# Minibinder design against a UPF0033 domain-containing protein

The target is a UPF0033 domain-containing protein from Nitrososphaerota, and the sequence used here may be a single domain of it.

Target sequence: MKIDLSKQSNIKTLDLKGQICPWPVIFTMKELQKMNDGDILKVTIDHLPSTLNIPAAASKEGNEVVSSTEIGDGVFQIEIKHNII

The starting design is a 70-residue minibinder: SAYYALRLFREYGIDFEELVRRVENGAKYLEIYDYLLERTGRPEVGGILAFFLFNYVDAKAAGRLPEFFQ

Computed backbone of the complex, before any changes:
Amino acid sequence: MKIDLSKQSNIKTLDLKGQICPWPVIFTMKELQKMNDGDILKVTIDHLPSTLNIPAAASKEGNEVVSSTEIGDGVFQIEIKHNII
Amino acid sequence: SAYYALRLFREYGIDFEELVRRVENGAKYLEIYDYLLERTGRPEVGGILAFFLFNYVDAKAAGRLPEFFQ
């Protein structure tokens, strides 16, 4: 079957507001580890250093950082596409 | 500062250059973090050292170590 609903990329969310180093990076990397290739993880943080730490860690392991945007005063959302080998 | 992180590696008895080699040879973030947590006993310290190590390796690969330390 060329097309079916089981091939749709899943979008997962991870709310890490209130978390500080090292938890935003650790929880993000643990969640990515559980995801299928091509899935999207949306991470919400309000810890400014994590806006650098999370993209660096994720991209180092081949994940694609799709976006990093401020969605509220001091709150950021980072979109990460999980790696296809 | 970068010099402060290097001192922490030394104070915990962690061979920084060995970890650089492991990351250059493909060691993953959680593998390194678990190791640093084991050696330091402190999640916060382990995370900070992992962050420094991975940024250091990226700077080294890009030929930007002088800028990394400045």

The site on the target is mostly helical. Cys21 and Pro22 lie in a loop, followed by the hydrophobic helix residues Trp23, Val25, Ile26 and Met29 and the polar Lys30 and Gln33. Asn53, Ala56, Ala57, Lys60 and Glu61, also helical, complete the surface.

At the start, binder Lys28 reaches from a loop to target Glu61. On binder helix 3, Tyr29 lies against target Val25, Met29 and Ala57 and makes a backbone hydrogen bond to Glu61. Binder Leu30 meets target Met29, Lys30 and Gln33, and binder Tyr33 covers target Ile26. On helix 4, Pro43, Phe51 and Phe54 rest against target Trp23, Asn53 and Lys60 respectively, and binder Asp58 forms a salt bridge with that lysine.

Nothing here has been measured: every structure and outcome is a computed prediction.

## Trial 1

The predicted outcome of K28N+G47T+V57Q+D58Y is a large loss of binding. The variant cannot be placed reliably on the target. Tyrosine at binder position 58 lacks the charge that pairs with target Lys60, and Asn28 is shorter than the lysine that reaches target Glu61. Either may matter, as may the added bulk of Thr47 near target Pro22.

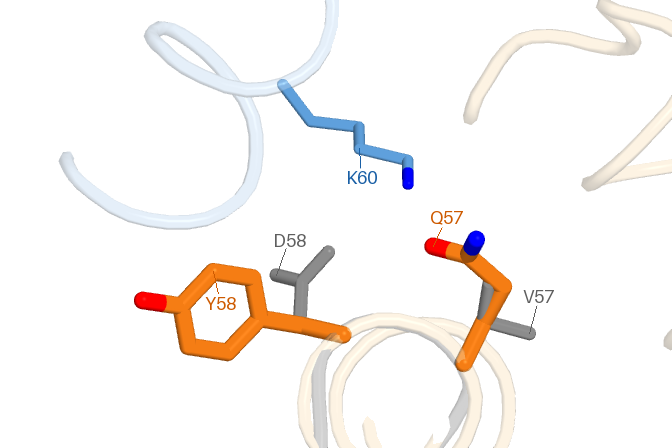
D58Y and V57Q near target Lys60, overlaid on the earlier pose, with old side chains in gray, new ones in orange and target residues in blue. Each close-up shows one of several predicted models, with close polar atoms joined by dashes; the discussion ignores those that don't recur across predictions.

## Trial 2

With E17D+L19Q+I48F+N55Q, predicted binding improves greatly. Binder positions 17 and 19, on helix 2, have no lasting contact with the target before or after. On helix 4, position 48 trades a light touch on target Cys21 for one on Pro22, and the longer Gln55 just reaches target Asn53. An aromatic ring can suit proline, but such small changes do not explain so large a gain. All four mutations carry forward into the best design so far.

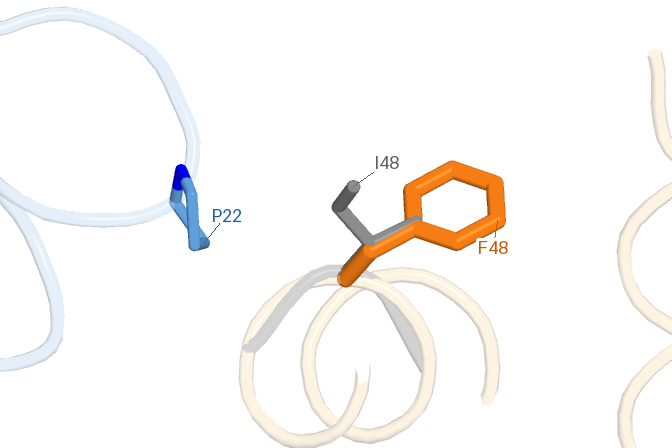
I48F beside target Pro22, with the old binder overlaid on the new pose.

## Trial 3

According to the structural model, V23I+K28H+E44D+D58N sharply decreases binding. No dependable complex emerges. As in trial 1, the binder loses Lys28 beside target Glu61 and Asp58 opposite target Lys60, which suggests that complementary charges help here. The mutations at 23 and 44 alter only marginal contacts but cannot be ruled out.

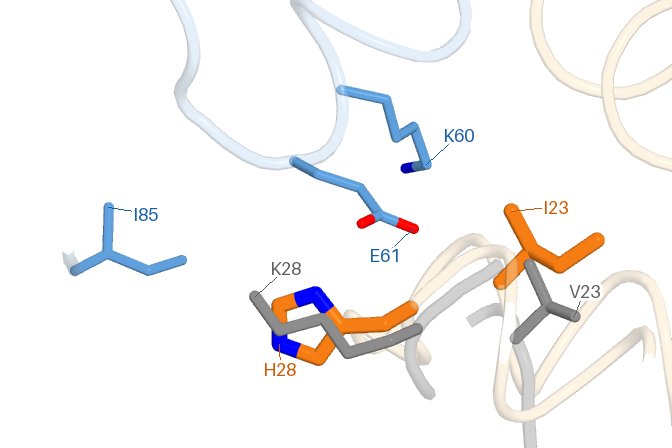
K28H and V23I with target Lys60, Glu61 and Ile85.

## Trial 4

For P43E+K60R, computed binding improves. On helix 4, Glu43 lies against target Trp23 as the proline does, while the binder's own position 60 stays off the interface. Glutamate may lay its methylene groups on the indole ring and leave its charge in water, though the contacts do not show which mutation helps. Both are kept.

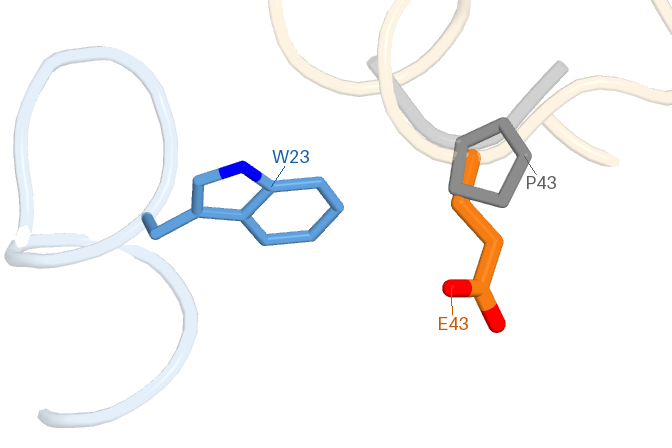
P43E beside target Trp23.

## Trial 5

The outcome of N25E+L49M+F68L for engagement of the target is a predicted improvement. These binder positions, on helices 2, 4 and 5, make no sustained contact with the target in either version. The effect may be indirect, perhaps through the way the binder's helices fit together. This variant becomes the best design so far.

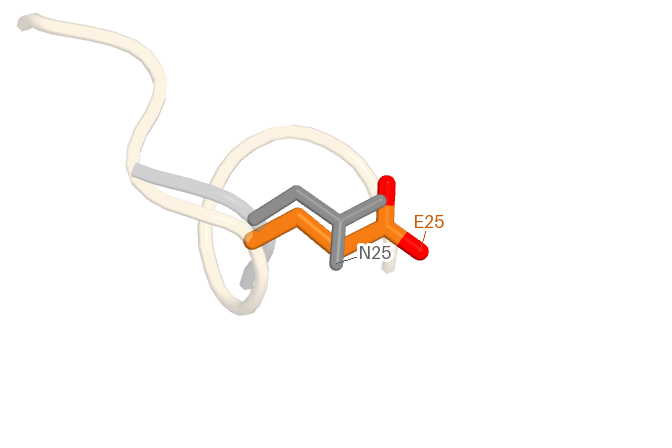
N25E, with no target residue near enough to draw.

## Trial 6

With Y33F+E43W+F51K in place, expected binding falls steeply. The model finds no convincing arrangement for the pair. Binder position 33 loses its hydroxyl near target Ile26, and position 43 gains a bulky ring next to target Trp23. Lys51 puts a charge where phenylalanine, in the best design so far, covers target Cys21 and Asn53. Burying that charge could be costly.

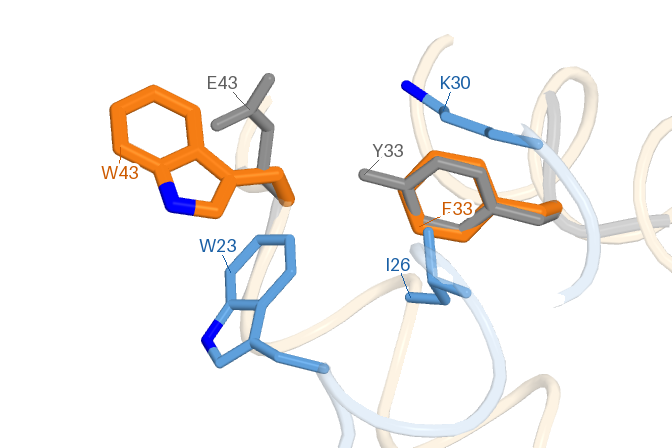
E43W and Y33F, overlaid on the earlier pose, with target Trp23, Ile26 and Lys30.

## Trial 7

The modelled outcome of E43P+G47A+F48P+P66K is a large loss of binding. Binder Ala47 now presses against target Trp23, while positions 43 and 44 loosen their hold on it. Pro48 only grazes target Pro22, and binder Lys66 stays clear. Elsewhere, binder Phe51 gains contact with target Pro22, but Tyr29 loses target Met29 and Ala57. A proline within helix 4 plausibly distorts it and shifts the whole interface.

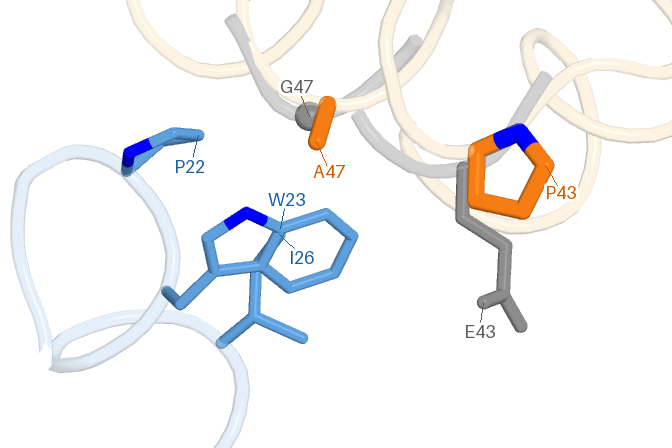
G47A and E43P with target Pro22, Trp23 and Ile26.

## Trial 8

With Y33L+E43F, predicted binding weakens severely. The variant has no well-defined position on the target. Leucine removes the binder's flat ring from target Ile26, and phenylalanine puts a rigid one beside target Trp23. Like trial 6, this couples the loss of Tyr33 with an aromatic residue at 43, so the two effects cannot be separated.

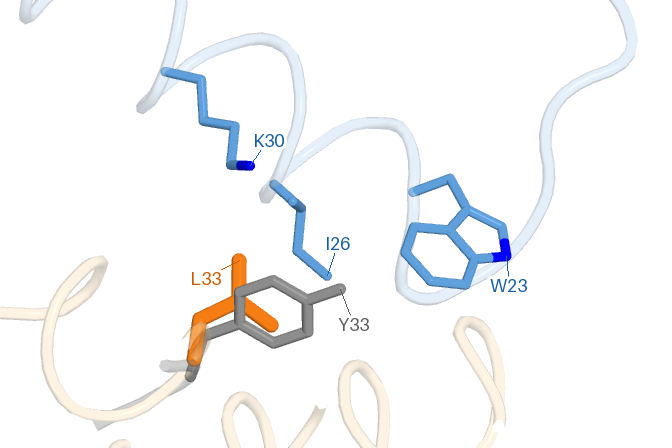
Y33L with target Trp23, Ile26 and Lys30.

## Trial 9

According to the structural model, E44D+F51D greatly decreases binding. In the best design so far, Glu44 lies against target Trp23, whereas the shorter Asp44 only brushes it and Pro22. Binder Asp51 meets target Val25 instead of Cys21 and Asn53. Binder Tyr29 gains target Ile26 and binder Gln55 hydrogen bonds to target Asn53, but the Asp58 salt bridge to target Lys60 breaks. The new contacts apparently fail to repay the losses.

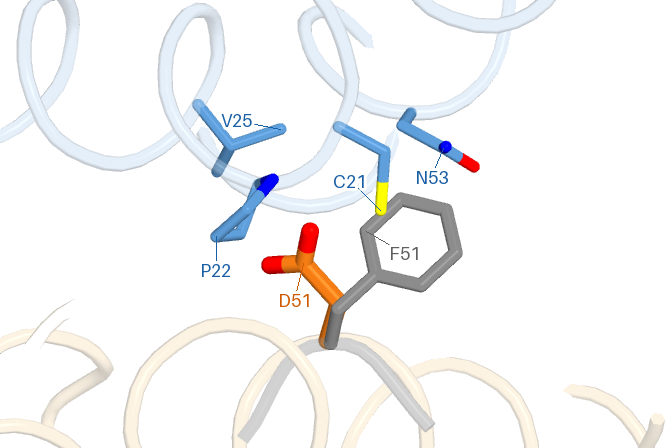
F51D with target Cys21, Pro22, Val25 and Asn53.

## Trial 10

For E44D+F51H, computed binding suffers badly. Binder His51 keeps the contacts with target Cys21 and Asn53, while Asp44 again only skims target Pro22 and Trp23. Histidine may be too polar to stand in for phenylalanine, but E44D, shared with trial 9, could account for much of both losses.

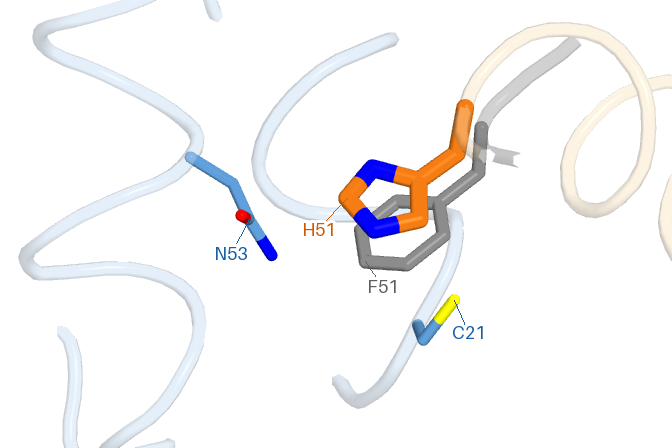
F51H with target Cys21 and Asn53.

## Trial 11

The outcome of G47A+F48A+F51E+Q55D for engagement of the target is a large predicted loss. The bound geometry becomes uncertain. Binder helix 4 gives up two aromatic rings near target Cys21 and Pro22 and gains two acids at positions that face target Asn53. This uncharged patch probably offers carboxylates little in return for the water they would shed.

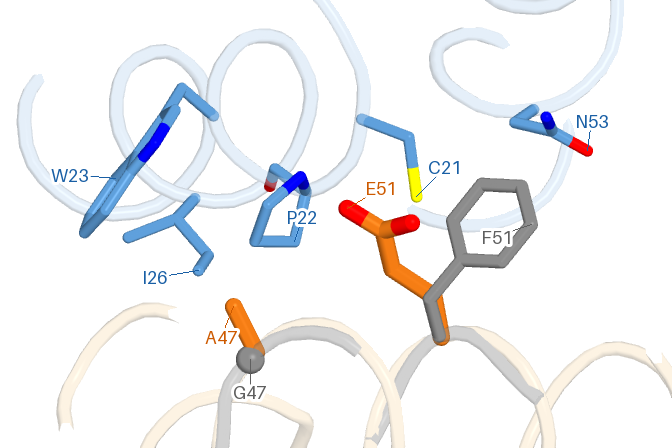
F51E and G47A, overlaid on the earlier pose, with target Cys21, Pro22, Trp23, Ile26 and Asn53.

## Trial 12

With Y3K+K28S+G47A+F51D in place, expected binding falls sharply. No reliable placement is found. Binder position 3 lies outside the interface, but Ser28 removes the long, positive side chain beside target Glu61, and Asp51 again replaces a ring with an acid. Ala47 adds a methyl group where glycine sits near target Pro22 and Ile26, which may hold the helix away.

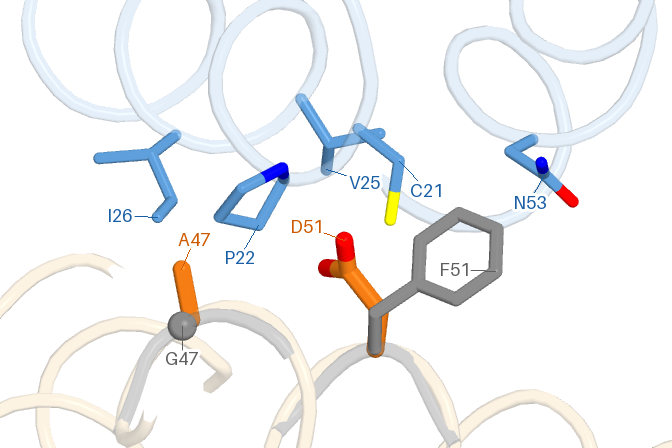
F51D and G47A, overlaid on the earlier pose, with target Cys21, Pro22, Val25, Ile26 and Asn53.

## Trial 13

The predicted outcome of K28A+Y29F+E43V+F51Q is a major loss of binding. The model cannot settle on a complex, and all four binder positions belong to the interface. Phe29 keeps a ring suited to target Val25, Met29 and Ala57. Because Lys28, Glu43 and Phe51 disappear at the same time, the result cannot show whether the tyrosine hydroxyl matters.

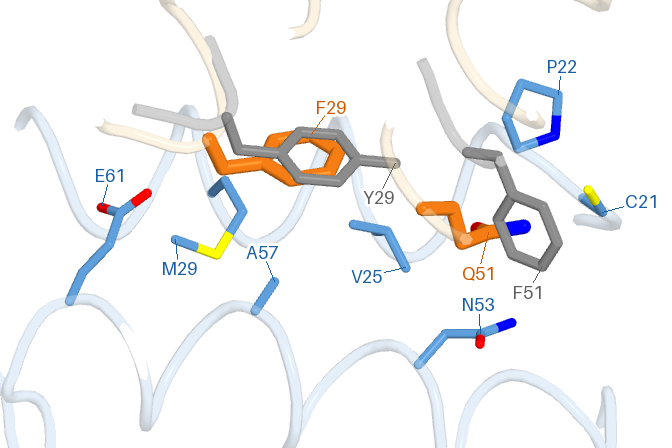
Y29F and F51Q with target residues including Cys21, Val25, Met29, Asn53 and Ala57.

## Trial 14

With K28Y+Y29R+E43Y, modelled binding weakens drastically. The variant's position on the target is unresolved. Binder Arg29 brings a charge to the nonpolar patch of target Val25, Met29 and Ala57, a likely mismatch. Tyr28 also removes the positive charge near target Glu61, and Tyr43 adds bulk by target Trp23.

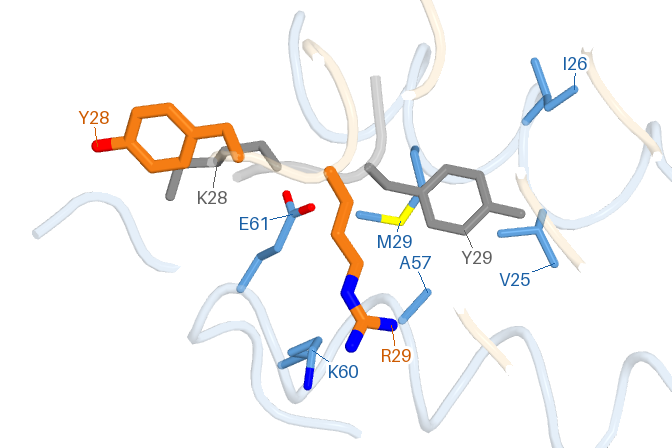
Y29R and K28Y, overlaid on the earlier pose, with target residues including Val25, Met29, Ala57 and Glu61.

## Trial 15

According to the structural model, F51W+Q55L decreases binding. Binder Trp51 keeps target Cys21 but loses Asn53, which Leu55 touches only lightly, as the glutamine does. Binder Glu44 also loses its close contact with target Trp23. The loss is milder than in the other trials that replace Phe51, perhaps because tryptophan remains largely hydrophobic despite a poorer fit.

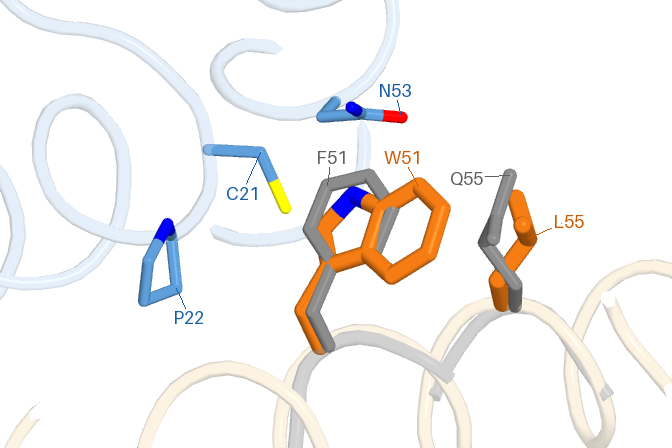
F51W and Q55L with target Cys21, Pro22 and Asn53.

## Trial 16

For V23N+F51Y+Q55N, predicted binding suffers heavily. Binder Tyr51 keeps target Cys21 and Asn53 and adds a hydrogen bond to the latter, which Asn55 still only grazes. Binder Asn23 hydrogen bonds to target Lys60. However, binder Phe54 comes away from that lysine, and Glu44 from target Trp23. Hydrogen bonds must compete with water, so the new ones may be worth less than the lost packing.

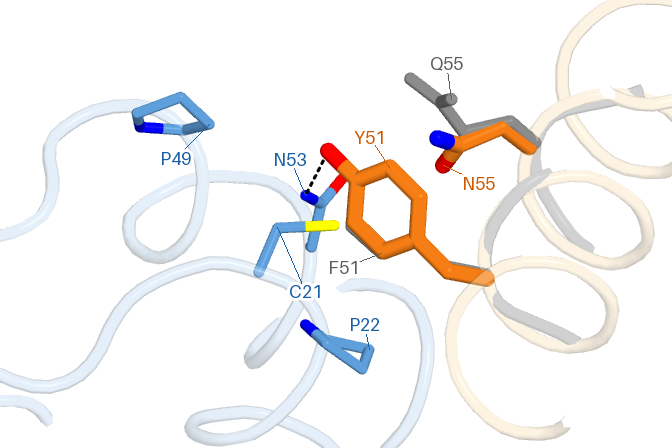
F51Y and Q55N with target Cys21, Pro22, Pro49 and Asn53.

## Trial 17

The outcome of Y29H+L30W+F54Q for engagement of the target is a large computed loss. No trustworthy complex results. Binder His29 offers less hydrophobic surface than tyrosine, and Trp30 may be too large for the space by target Met29, Lys30 and Gln33. Gln54 removes the binder's ring from target Lys60. Any of these could contribute.

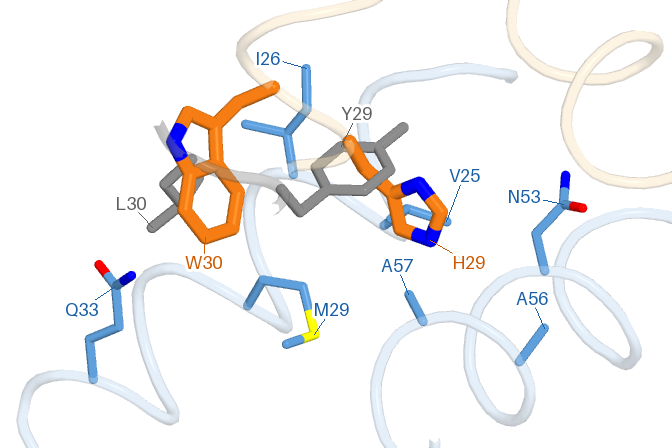
Y29H and L30W with target residues including Val25, Ile26, Met29, Gln33 and Ala57.

## Trial 18

With E44I+F51K+Q55M in place, expected binding falls a long way. The binder has no clear bound position. As in trial 6, lysine replaces the ring that covers target Cys21 and Asn53. The branched Ile44 may also fit target Trp23 less well than a flexible glutamate, and Met55 removes an amide near target Asn53.

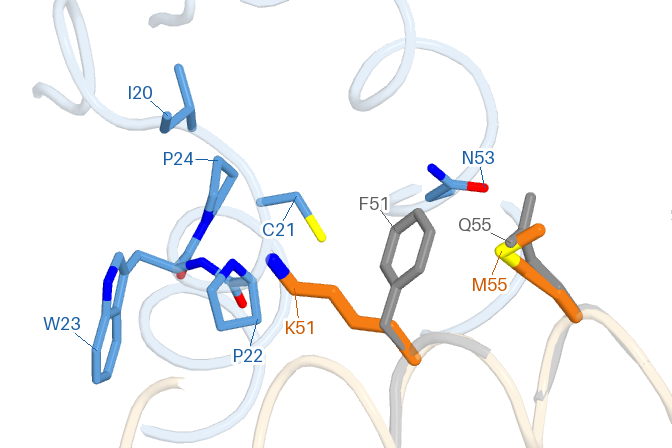
F51K and Q55M, overlaid on the earlier pose, with target residues including Cys21, Pro22, Trp23 and Asn53.

## Trial 19

The predicted outcome of L30T+G47L+F54E+Q55Y is a severe loss of binding. The model gives no firm placement. Binder Thr30 is shorter and more polar than the leucine that spans target Met29, Lys30 and Gln33, and binder Leu47 may crowd target Pro22 and Ile26. Glu54 could in principle pair with target Lys60, but any such benefit fails to rescue this combination.

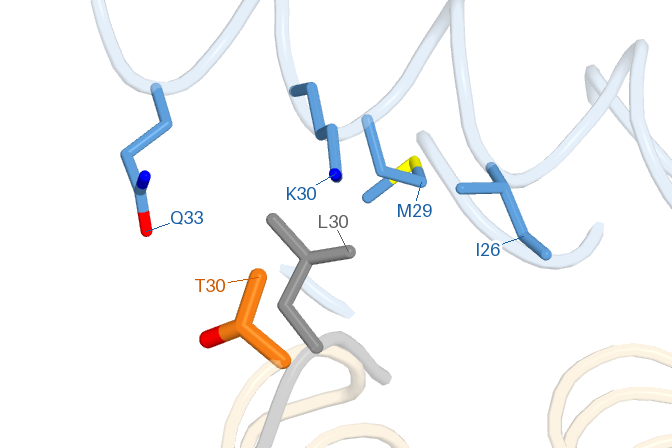
L30T, overlaid on the earlier pose, with target Ile26, Met29, Lys30 and Gln33.

## Final design

The best design overall comes from trial 5 and carries E17D+L19Q+N25E+P43E+I48F+L49M+N55Q+K60R+F68L. It is predicted to bind far better than the starting design, and its interface is modelled with confidence.

Final sequence: SAYYALRLFREYGIDFDEQVRRVEEGAKYLEIYDYLLERTGREEVGGFMAFFLFQYVDARAAGRLPELFQ

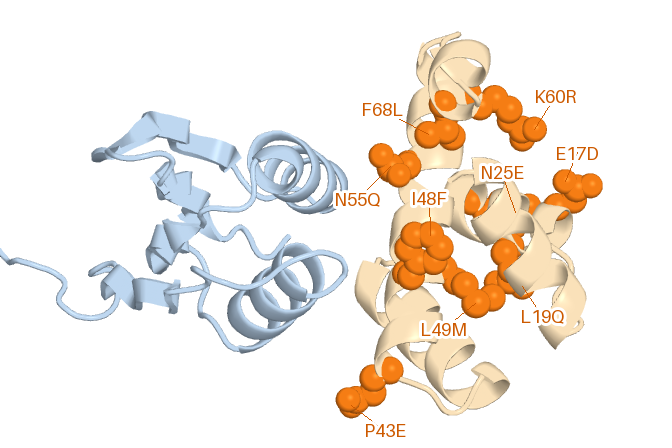
The final complex, with the target in pale blue, the binder in pale orange and side chains that differ from the start as orange spheres.

## What this target wants from a binder

The predictions favor a hydrophobic center flanked by complementary charges. Every trial combines mutations, so preferences at single positions are inferences.

On binder helix 3, they favor Tyr29 against target Val25, Met29 and Ala57, a medium-sized aliphatic Leu30 by target Met29, Lys30 and Gln33, and an aromatic Tyr33 over target Ile26. At the edge, they favor a positive Lys28 by target Glu61 and a negative Asp58 paired with target Lys60.

On helix 4, they favor flexible glutamates at 43 and 44 along target Trp23, a small Gly47, and phenylalanines at 48, 51 and 54. Binder Phe51 covers target Cys21 and Asn53, and every variant that replaces it is predicted to bind less well.

The predictions argue against charged or polar replacements at binder position 51, aromatic rings at 43, shortening at 44, added bulk at 47 and proline at 48. They also disfavor trading established packing for new hydrogen bonds.